Binder design against a bacterial VOC domain-containing protein

Target sequence: MATLSRAFTTLLCDDLGRTRAFYEALLELSVRFDSDWFVHLAAADDEGVELGLLLRSSELVPASEREAPASAPRAMAMLSLVVDDVDAIHERLLPRAAELGARVVEAPRDLFYGQRRMLVRDPDGALVDLSSPCAPDPTWMQRVRPLEGGGFCEDPR

Starting minibinder sequence: MTREEKYDKMAEDDAAYLAEEWREASDEGKPDVLSKIRQAAYFMKNFGPDSEEMVRRFRERLAEKFKGDPEGLRLVEEVLEKAR

Folding the sequences together gives this model.
Amino acid sequence: MATLSRAFTTLLCDDLGRTRAFYEALLELSVRFDSDWFVHLAAADDEGVELGLLLRSSELVPASEREAPASAPRAMAMLSLVVDDVDAIHERLLPRAAELGARVVEAPRDLFYGQRRMLVRDPDGALVDLSSPCAPDPTWMQRVRPLEGGGFCEDPR
Amino acid sequence: MTREEKYDKMAEDDAAYLAEEWREASDEGKPDVLSKIRQAAYFMKNFGPDSEEMVRRFRERLAEKFKGDPEGLRLVEEVLEKAR
């Protein structure tokens, strides 16, 4: 049985900067990760309280969701679940998918940022990202953007 | 690949990439590299209960690559402590 280690909501965003600005205007947040495809926000005093922002036009978003017009029904969020063994989950799910009301959207595959990800629709149609660690592309950090003030922007003042 | 081999390879690849960026960065660009080192350590929380072990391996590989730059190493150690 797989172990769950992190869970957070990931919003599918048309513009990462705009959505980030909305939440930063209302909440005391820290940016823990910034890139051209994903932003990870956490409560300023508790990094276990997290919110992810994923660029909808990213290659990481399924084509049906990435290419859906704004006027069409489309997923606004996914549930991000970090697990120790996504392949074990996939093996348990496949023979029971109909019974569990689930649909595999993308089978487990290694993504450039070091996560092996399966995408699933749960019985209510919610999009779920089940990921476990894998080796990233060696240069994946090229897409990471520096945080304001370097590595120390949140400390010595 | 064994668990140990996987962890060592990930730590080496990230450290090698970031140390190369550090070596090539101007003085004005070095804070950006420190930011990416912090973010790499944050990413290692995806290892759940093994996250501290991953950060330790990453720090060790960075220390090896920075041993000719003691001030750079001091800054790296400080950044990694803040990413805990």

All structures and changes in binding described here were computed, not measured.

Candidate 1. The mutation p.Tyr17Gln replaced a ring in the binder's first helix that lay against target Thr139, Met141 and Gln142. The change was predicted to be neutral for binding. The glutamine only grazed those residues and Pro138, while binder Lys36 gained a hydrogen bond to the target's Met141 backbone. The ring appeared dispensable, but the starting sequence remained the working design.

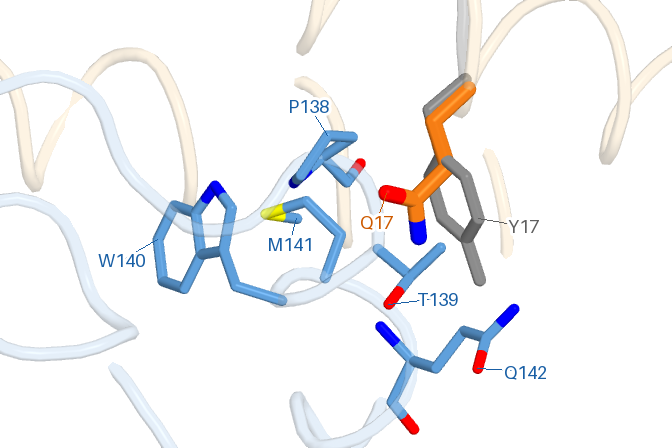
The p.Tyr17Gln site beside target Thr139, Met141 and Gln142, with the old side chain gray, the new one orange and target residues blue. Only one of the repeated predictions is pictured each time, with dashes for its possible hydrogen bonds; the description keeps to bonds found in a majority of the models.

Candidate 2. In the second helix, p.Asn46Arg changed a residue that hydrogen-bonded to target Arg6 and touched Gln115. There was reason to expect stronger binding, and this became the working design. The arginine lay along target Arg6, His40 and Glu47, hydrogen-bonded to the Glu47 backbone and formed a salt bridge with Glu50. Reaching this acidic patch probably outweighed the cost of sitting near the positive Arg6.

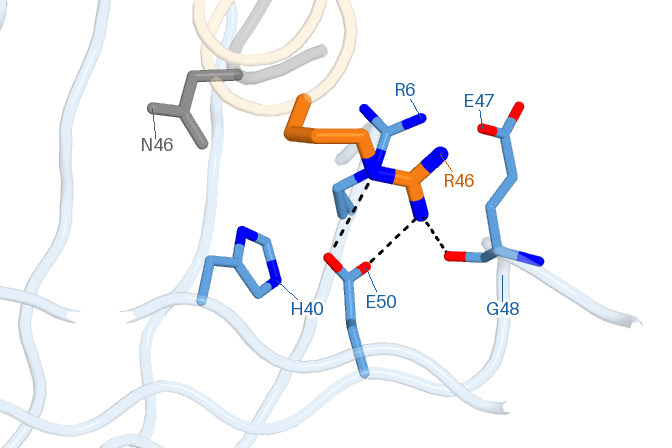
The p.Asn46Arg site near target Arg6, His40, Glu47 and Glu50, with the old binder laid onto the new pose.

Candidate 3. This paired p.Lys45Glu with p.Glu78Ile. Binder Lys45 had a salt bridge to target Glu47 and a backbone hydrogen bond to Arg6, while Glu78, in the fourth helix, touched target Phe152. The pair was logged as likely looser than the working design and dropped. Glu45 faced a like charge in target Glu47, and Ile78 made no lasting contact. Turning attraction into repulsion was a plausible cause, though it was not tested alone.

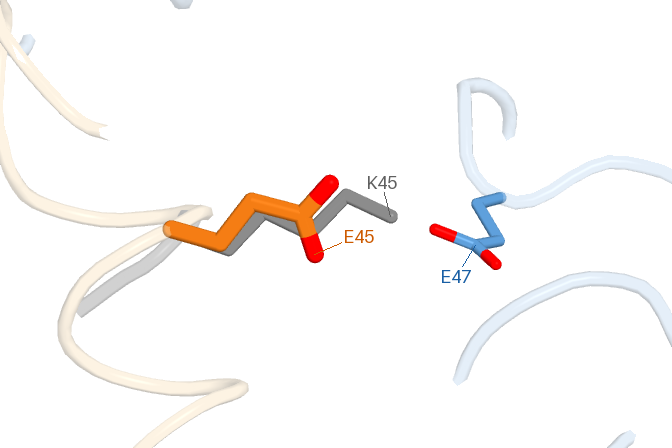
The p.Lys45Glu site beside target Glu47.

Candidate 4. The mutations were p.Asp14Ile and p.Phe43Trp. Binder Asp14, in the first helix, hydrogen-bonded to target Trp140, and Phe43, in the second, sat among target Phe33, Trp37, Tyr113 and Trp140. The computed call was that binding went down, so the pair was set aside. Trp43 added contact with target Phe38 and a hydrogen bond to the Tyr113 backbone. Ile14 touched target Pro136 and Trp140 but could not hydrogen-bond, a loss that may have outweighed those additions.

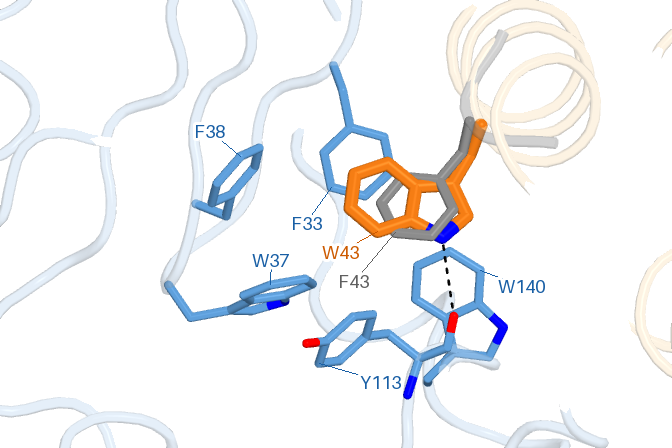
The p.Phe43Trp site among target Phe33, Trp37, Phe38, Tyr113 and Trp140.

Candidate 5. Together, p.Lys45Gly and p.Arg46Asn replaced the binder residues that formed salt bridges with target Glu47 and Glu50. Predicted binding worsened greatly, and both original residues stayed. Gly45 had no persistent contact, and Asn46 engaged only target Arg6. Abandoning the acidic patch was the likely cost, perhaps compounded by glycine's tendency to destabilize a helix.

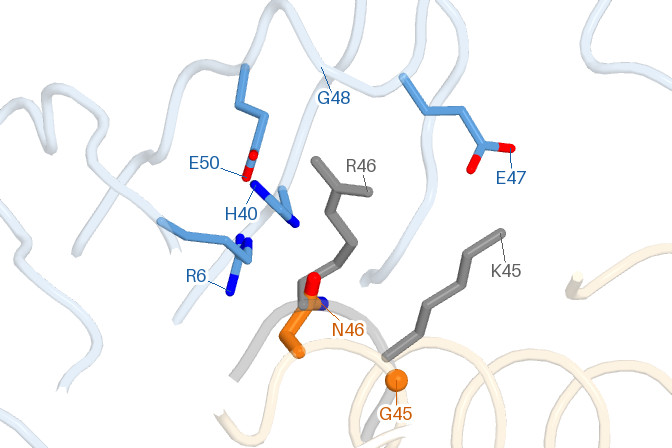
The p.Arg46Asn and p.Lys45Gly sites near target Arg6, His40, Glu47 and Glu50.

Candidate 6. This combined p.Lys9Glu, at a first-helix residue touching target Ala135, with p.Pro49Ala, at a loop residue against target Asp84 and Pro133. The net effect was to reduce predicted binding, and neither was kept. Both new residues retained the old partners, so their contacts did not explain the result. The charge reversal or a more flexible loop might have contributed.

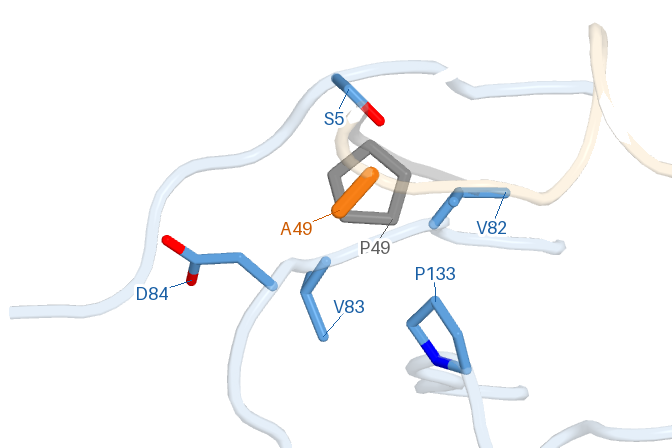
The p.Pro49Ala site near target Val82, Asp84 and Pro133.

Candidate 7. Here p.Pro49Ala came with p.Leu34Ala. Binder Pro49 met target Asp84 and Pro133, while Leu34, in the second helix, just brushed target Gly151 and Phe152. The change was predicted to hurt binding badly and was discarded. Ala49 kept its partners and Ala34 lost touch with the target. So small a loss hardly accounted for the drop; the leucine or proline may have supported the binder's own shape.

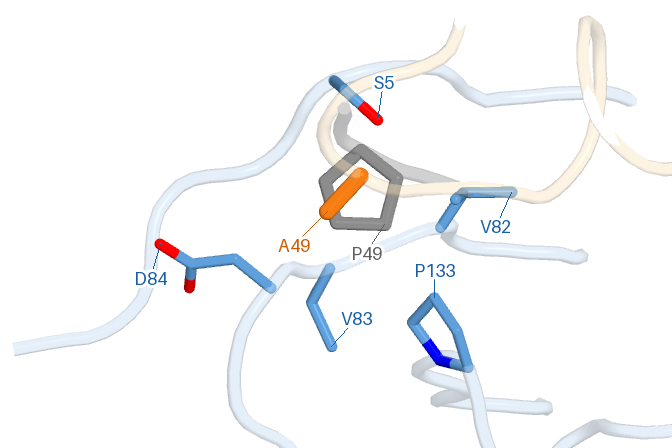
The p.Pro49Ala site with target Ser5, Val82, Asp84 and Pro133.

Candidate 8. The mutations were p.Gln39Met and p.Lys82Asp. Binder Gln39, in the second helix, nestled against target Phe33, Val144 and Leu147 and hydrogen-bonded to the backbones of Asp34 and Arg145. Binder Lys82, in the fourth helix, rested on target Phe152. There was reason to expect much weaker binding, and the pair was rejected. The complex could not be modelled reliably, leaving the new contacts unknown. Methionine lacks the amide that had tied together separate stretches of target backbone, making it the likelier but unproven cause.

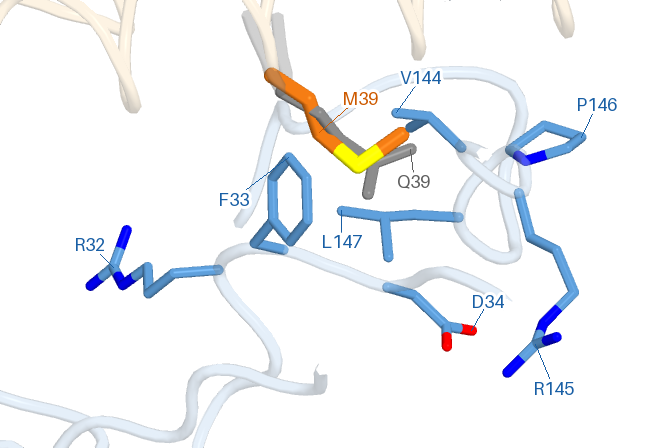
The p.Gln39Met site among target Phe33, Asp34, Val144, Arg145 and Leu147.

Candidate 9. On its own, p.Leu34Ile altered the binder residue that skimmed target Gly151 and Phe152. It was recorded as likely looser than the working design, so leucine stayed. Ile34 actually met target Phe152 more fully, but binder Arg46 lost contact with target His40, and binder Phe47 exchanged target Phe8 for Gly114 and Pro133. The isoleucine, which branches close to the backbone, may have shifted how the helix sat.

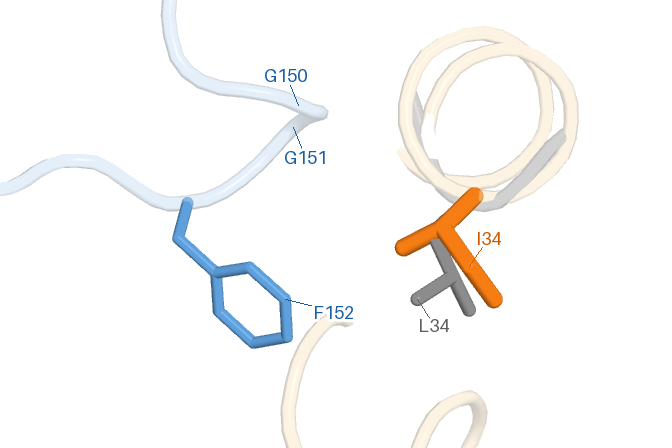
The p.Leu34Ile site beside target Gly150, Gly151 and Phe152.

Candidate 10. The mutation p.Tyr42Lys replaced a second-helix ring that rested against target Arg32 and His40. The predicted call was that binding fell sharply, and tyrosine was retained. No trustworthy arrangement of the complex emerged. Lysine presumably gave up a flat packing surface while bringing positive charge close to target Arg32.

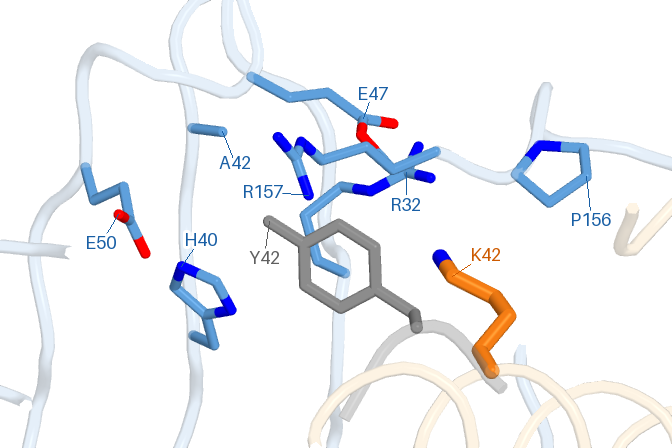
The p.Tyr42Lys site near target Arg32, His40, Glu47 and Glu50.

Candidate 11. In the second helix, p.Asp32Lys was joined by p.Arg38Tyr. Binder Asp32 touched target Pro146, and Arg38 hydrogen-bonded to the target's Gly151 backbone. Predicted binding improved, and both mutations entered the working design. Lys32 still touched Pro146, while Tyr38 hydrogen-bonded to target Arg32 and lay against it, Leu147 and Phe152. A neutral ring plausibly suited this partly positive, partly hydrophobic surface better than arginine did, although neither mutation was tested separately.

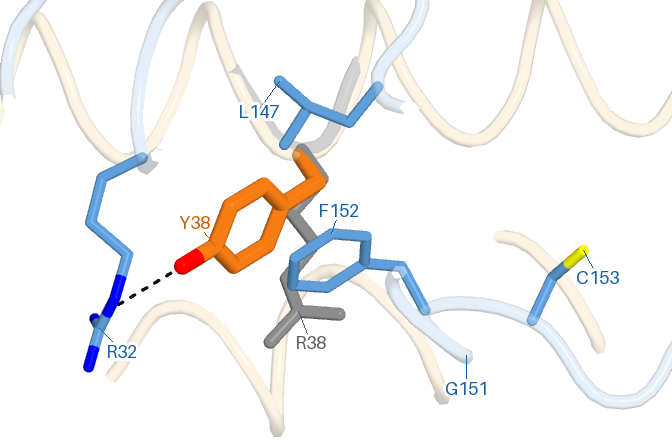
The p.Arg38Tyr site among target Arg32, Leu147, Gly151 and Phe152.

Candidate 12. This paired p.Ser35Asp with p.Gly48Trp. Binder Ser35, in the second helix, touched target Pro146 and hydrogen-bonded to the Leu147 backbone; Gly48, in the following loop, lightly met target Ser5, Val82 and Pro133. Their effect was to cut predicted binding severely, and they were dropped. Asp35 kept the Pro146 contact without the hydrogen bond, and Trp48 leaned on Pro133. Either the missing bond or strain from replacing a loop glycine could have been responsible.

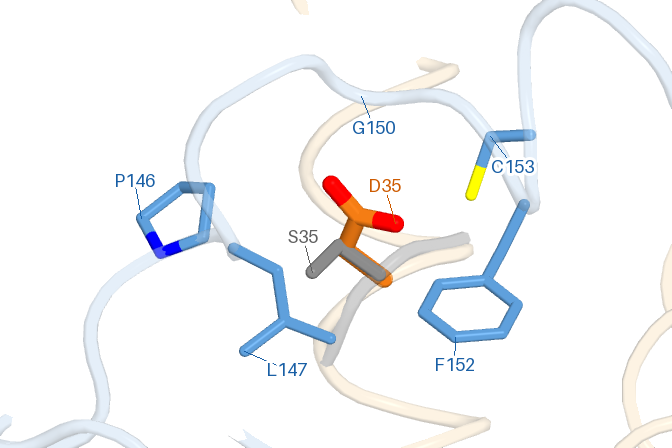
The p.Ser35Asp site near target Pro146, Leu147 and Gly150.

Candidate 13. The mutations were p.Tyr42Ile and p.Arg46His. Binder Tyr42 touched target Arg32 and by now also hydrogen-bonded to His40, while Arg46 contacted target Arg6 and Glu47 and paired with Glu50. The change was predicted to hurt binding and was not adopted. Ile42 kept only target Arg32, and His46 engaged target Arg6 and Gln115, much as the original asparagine had. Losing the links to His40 and the acidic patch probably accounted for the decline.

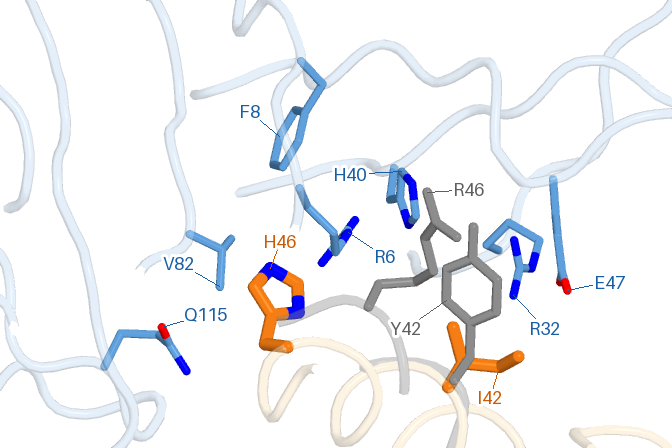
The p.Arg46His and p.Tyr42Ile sites near target Arg6, Arg32, His40, Glu47 and Gln115.

Candidate 14. This brought together p.Tyr17Gln and p.Phe43Trp. Binder Tyr17 lay against target Thr139, Met141 and Gln142, and Phe43 against target Phe33, Tyr113 and Trp140. There was reason to expect stronger binding, and the pair passed into the working design. Gln17 hydrogen-bonded to target Gln142. Trp43 extended the aromatic contacts to target Trp37 and Phe38 and hydrogen-bonded to the Tyr113 backbone. A better-filled pocket was an attractive explanation, since p.Tyr17Gln alone had been neutral, but that test used an earlier background and the credit could not be divided.

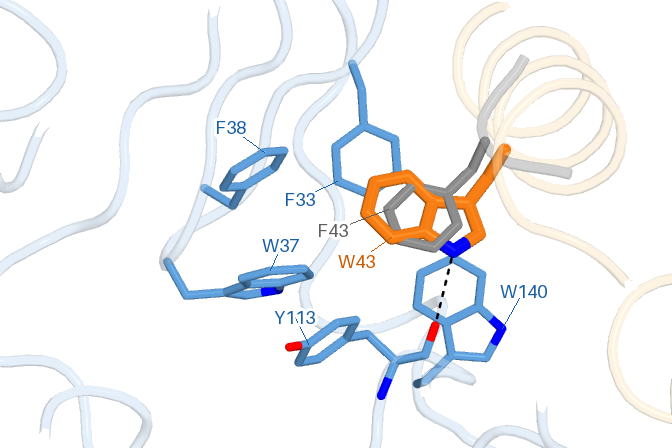
The p.Phe43Trp site with target Phe33, Trp37, Phe38, Tyr113 and Trp140.

Candidate 15. Here p.Asp13Glu accompanied p.Pro31Lys. Binder Asp13, in the first helix, touched target Pro138; Pro31, early in the second, had no regular target partner. The pair was logged as likely far looser than the working design and discarded. Glu13 only grazed target Pro136 and Pro138, and Lys31 stayed clear of the target. These modest differences did not explain so large a fall.

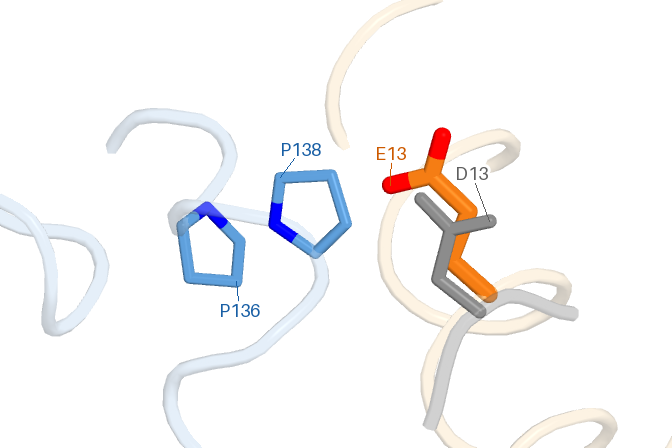
The p.Asp13Glu site beside target Pro136 and Pro138.

Candidate 16. The neighbouring mutations p.Asp13Glu and p.Asp14Ile altered the binder's contact with target Pro138 and its hydrogen bond to Trp140. The computed call was that binding went far down, and both aspartates stayed. Glu13 merely brushed target Ala135 and Pro136, while Ile14 touched Pro136 and Trp140 without the hydrogen bond. Either change could have unsettled the first helix on this target loop.

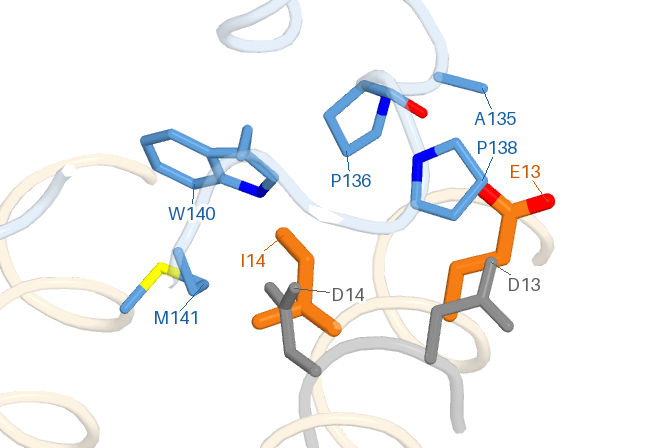
The p.Asp14Ile and p.Asp13Glu sites near target Ala135, Pro136, Pro138 and Trp140.

Candidate 17. Next, p.Asp14Ile was made alone, at the binder residue hydrogen-bonded to target Trp140. Predicted binding worsened greatly, and the working design stood. Ile14 again met target Pro136 and Trp140, and binder Asp13 lost contact with target Pro138. Hydrophobic contact apparently could not replace the polar anchor. This also suggested that Ile14 had been the liability in candidate 4.

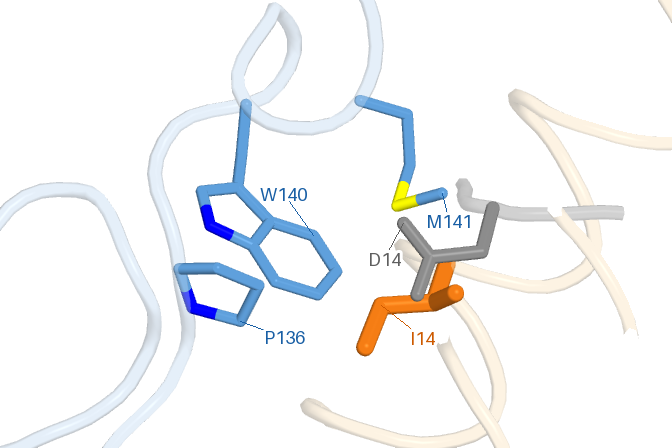
The p.Asp14Ile site beside target Pro136, Trp140 and Met141.

Candidate 18. This combined p.Asp13Glu, at the binder residue touching target Pro138, with p.Phe58Trp, at a third-helix position without sustained target contact. The result was a steep reduction in predicted binding, and neither was kept. Glu13 still touched Pro138 and Trp58 remained off the interface. However, binder Asp14 lost its hydrogen bond to target Trp140, Leu18 left target Met141, and Tyr7 gained contacts with target Cys134 and Ala135. The first helix seemed to have shifted, through either the longer acid or the larger ring.

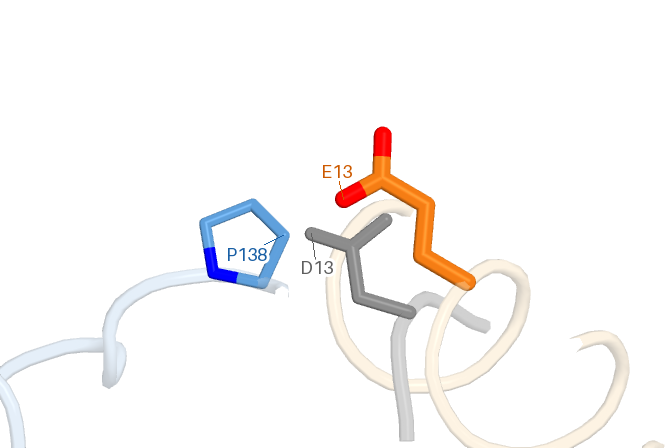
The p.Asp13Glu site beside target Pro138.

The best design overall was candidate 14, carrying p.Tyr17Gln, p.Asp32Lys, p.Arg38Tyr, p.Phe43Trp and p.Asn46Arg. It was predicted to bind far better than the starting design, and its interface was modelled with confidence.

Final sequence: MTREEKYDKMAEDDAAQLAEEWREASDEGKPKVLSKIYQAAYWMKRFGPDSEEMVRRFRERLAEKFKGDPEGLRLVEEVLEKAR

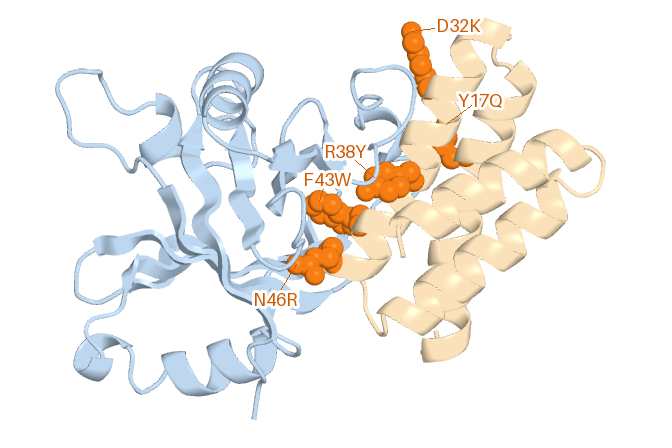
The whole final complex, with the target pale blue, the binder pale orange and side chains differing from the start shown as orange spheres.

For this target, the predictions favored a second helix that matched several distinct surfaces. Binder Trp43 filled the aromatic pocket of target Phe33, Trp37, Phe38, Tyr113 and Trp140, while binder Tyr38 and Tyr42 set neutral rings against target Arg32. Binder Gln39 and Ser35 supplied uncharged polar groups to exposed target backbone. Long positive side chains at binder positions 45 and 46 met target Glu47 and Glu50, with Arg46 supported by a single mutation. In the first helix, the predictions favored Asp14 as a hydrogen-bond partner for target Trp140 and accommodated glutamine at position 17.

The clearest substitutions to avoid, each predicted to weaken binding on its own, were isoleucine at binder positions 14 and 34 and lysine at 42. Evidence from paired mutations also argued for keeping binder Asp13, Ser35, Gln39, Lys45, Gly48 and Pro49, though less conclusively. Added hydrophobic contact was favored where it came with a hydrogen bond, as with Tyr38 and Trp43, and disfavored where it displaced one, as with Ile14.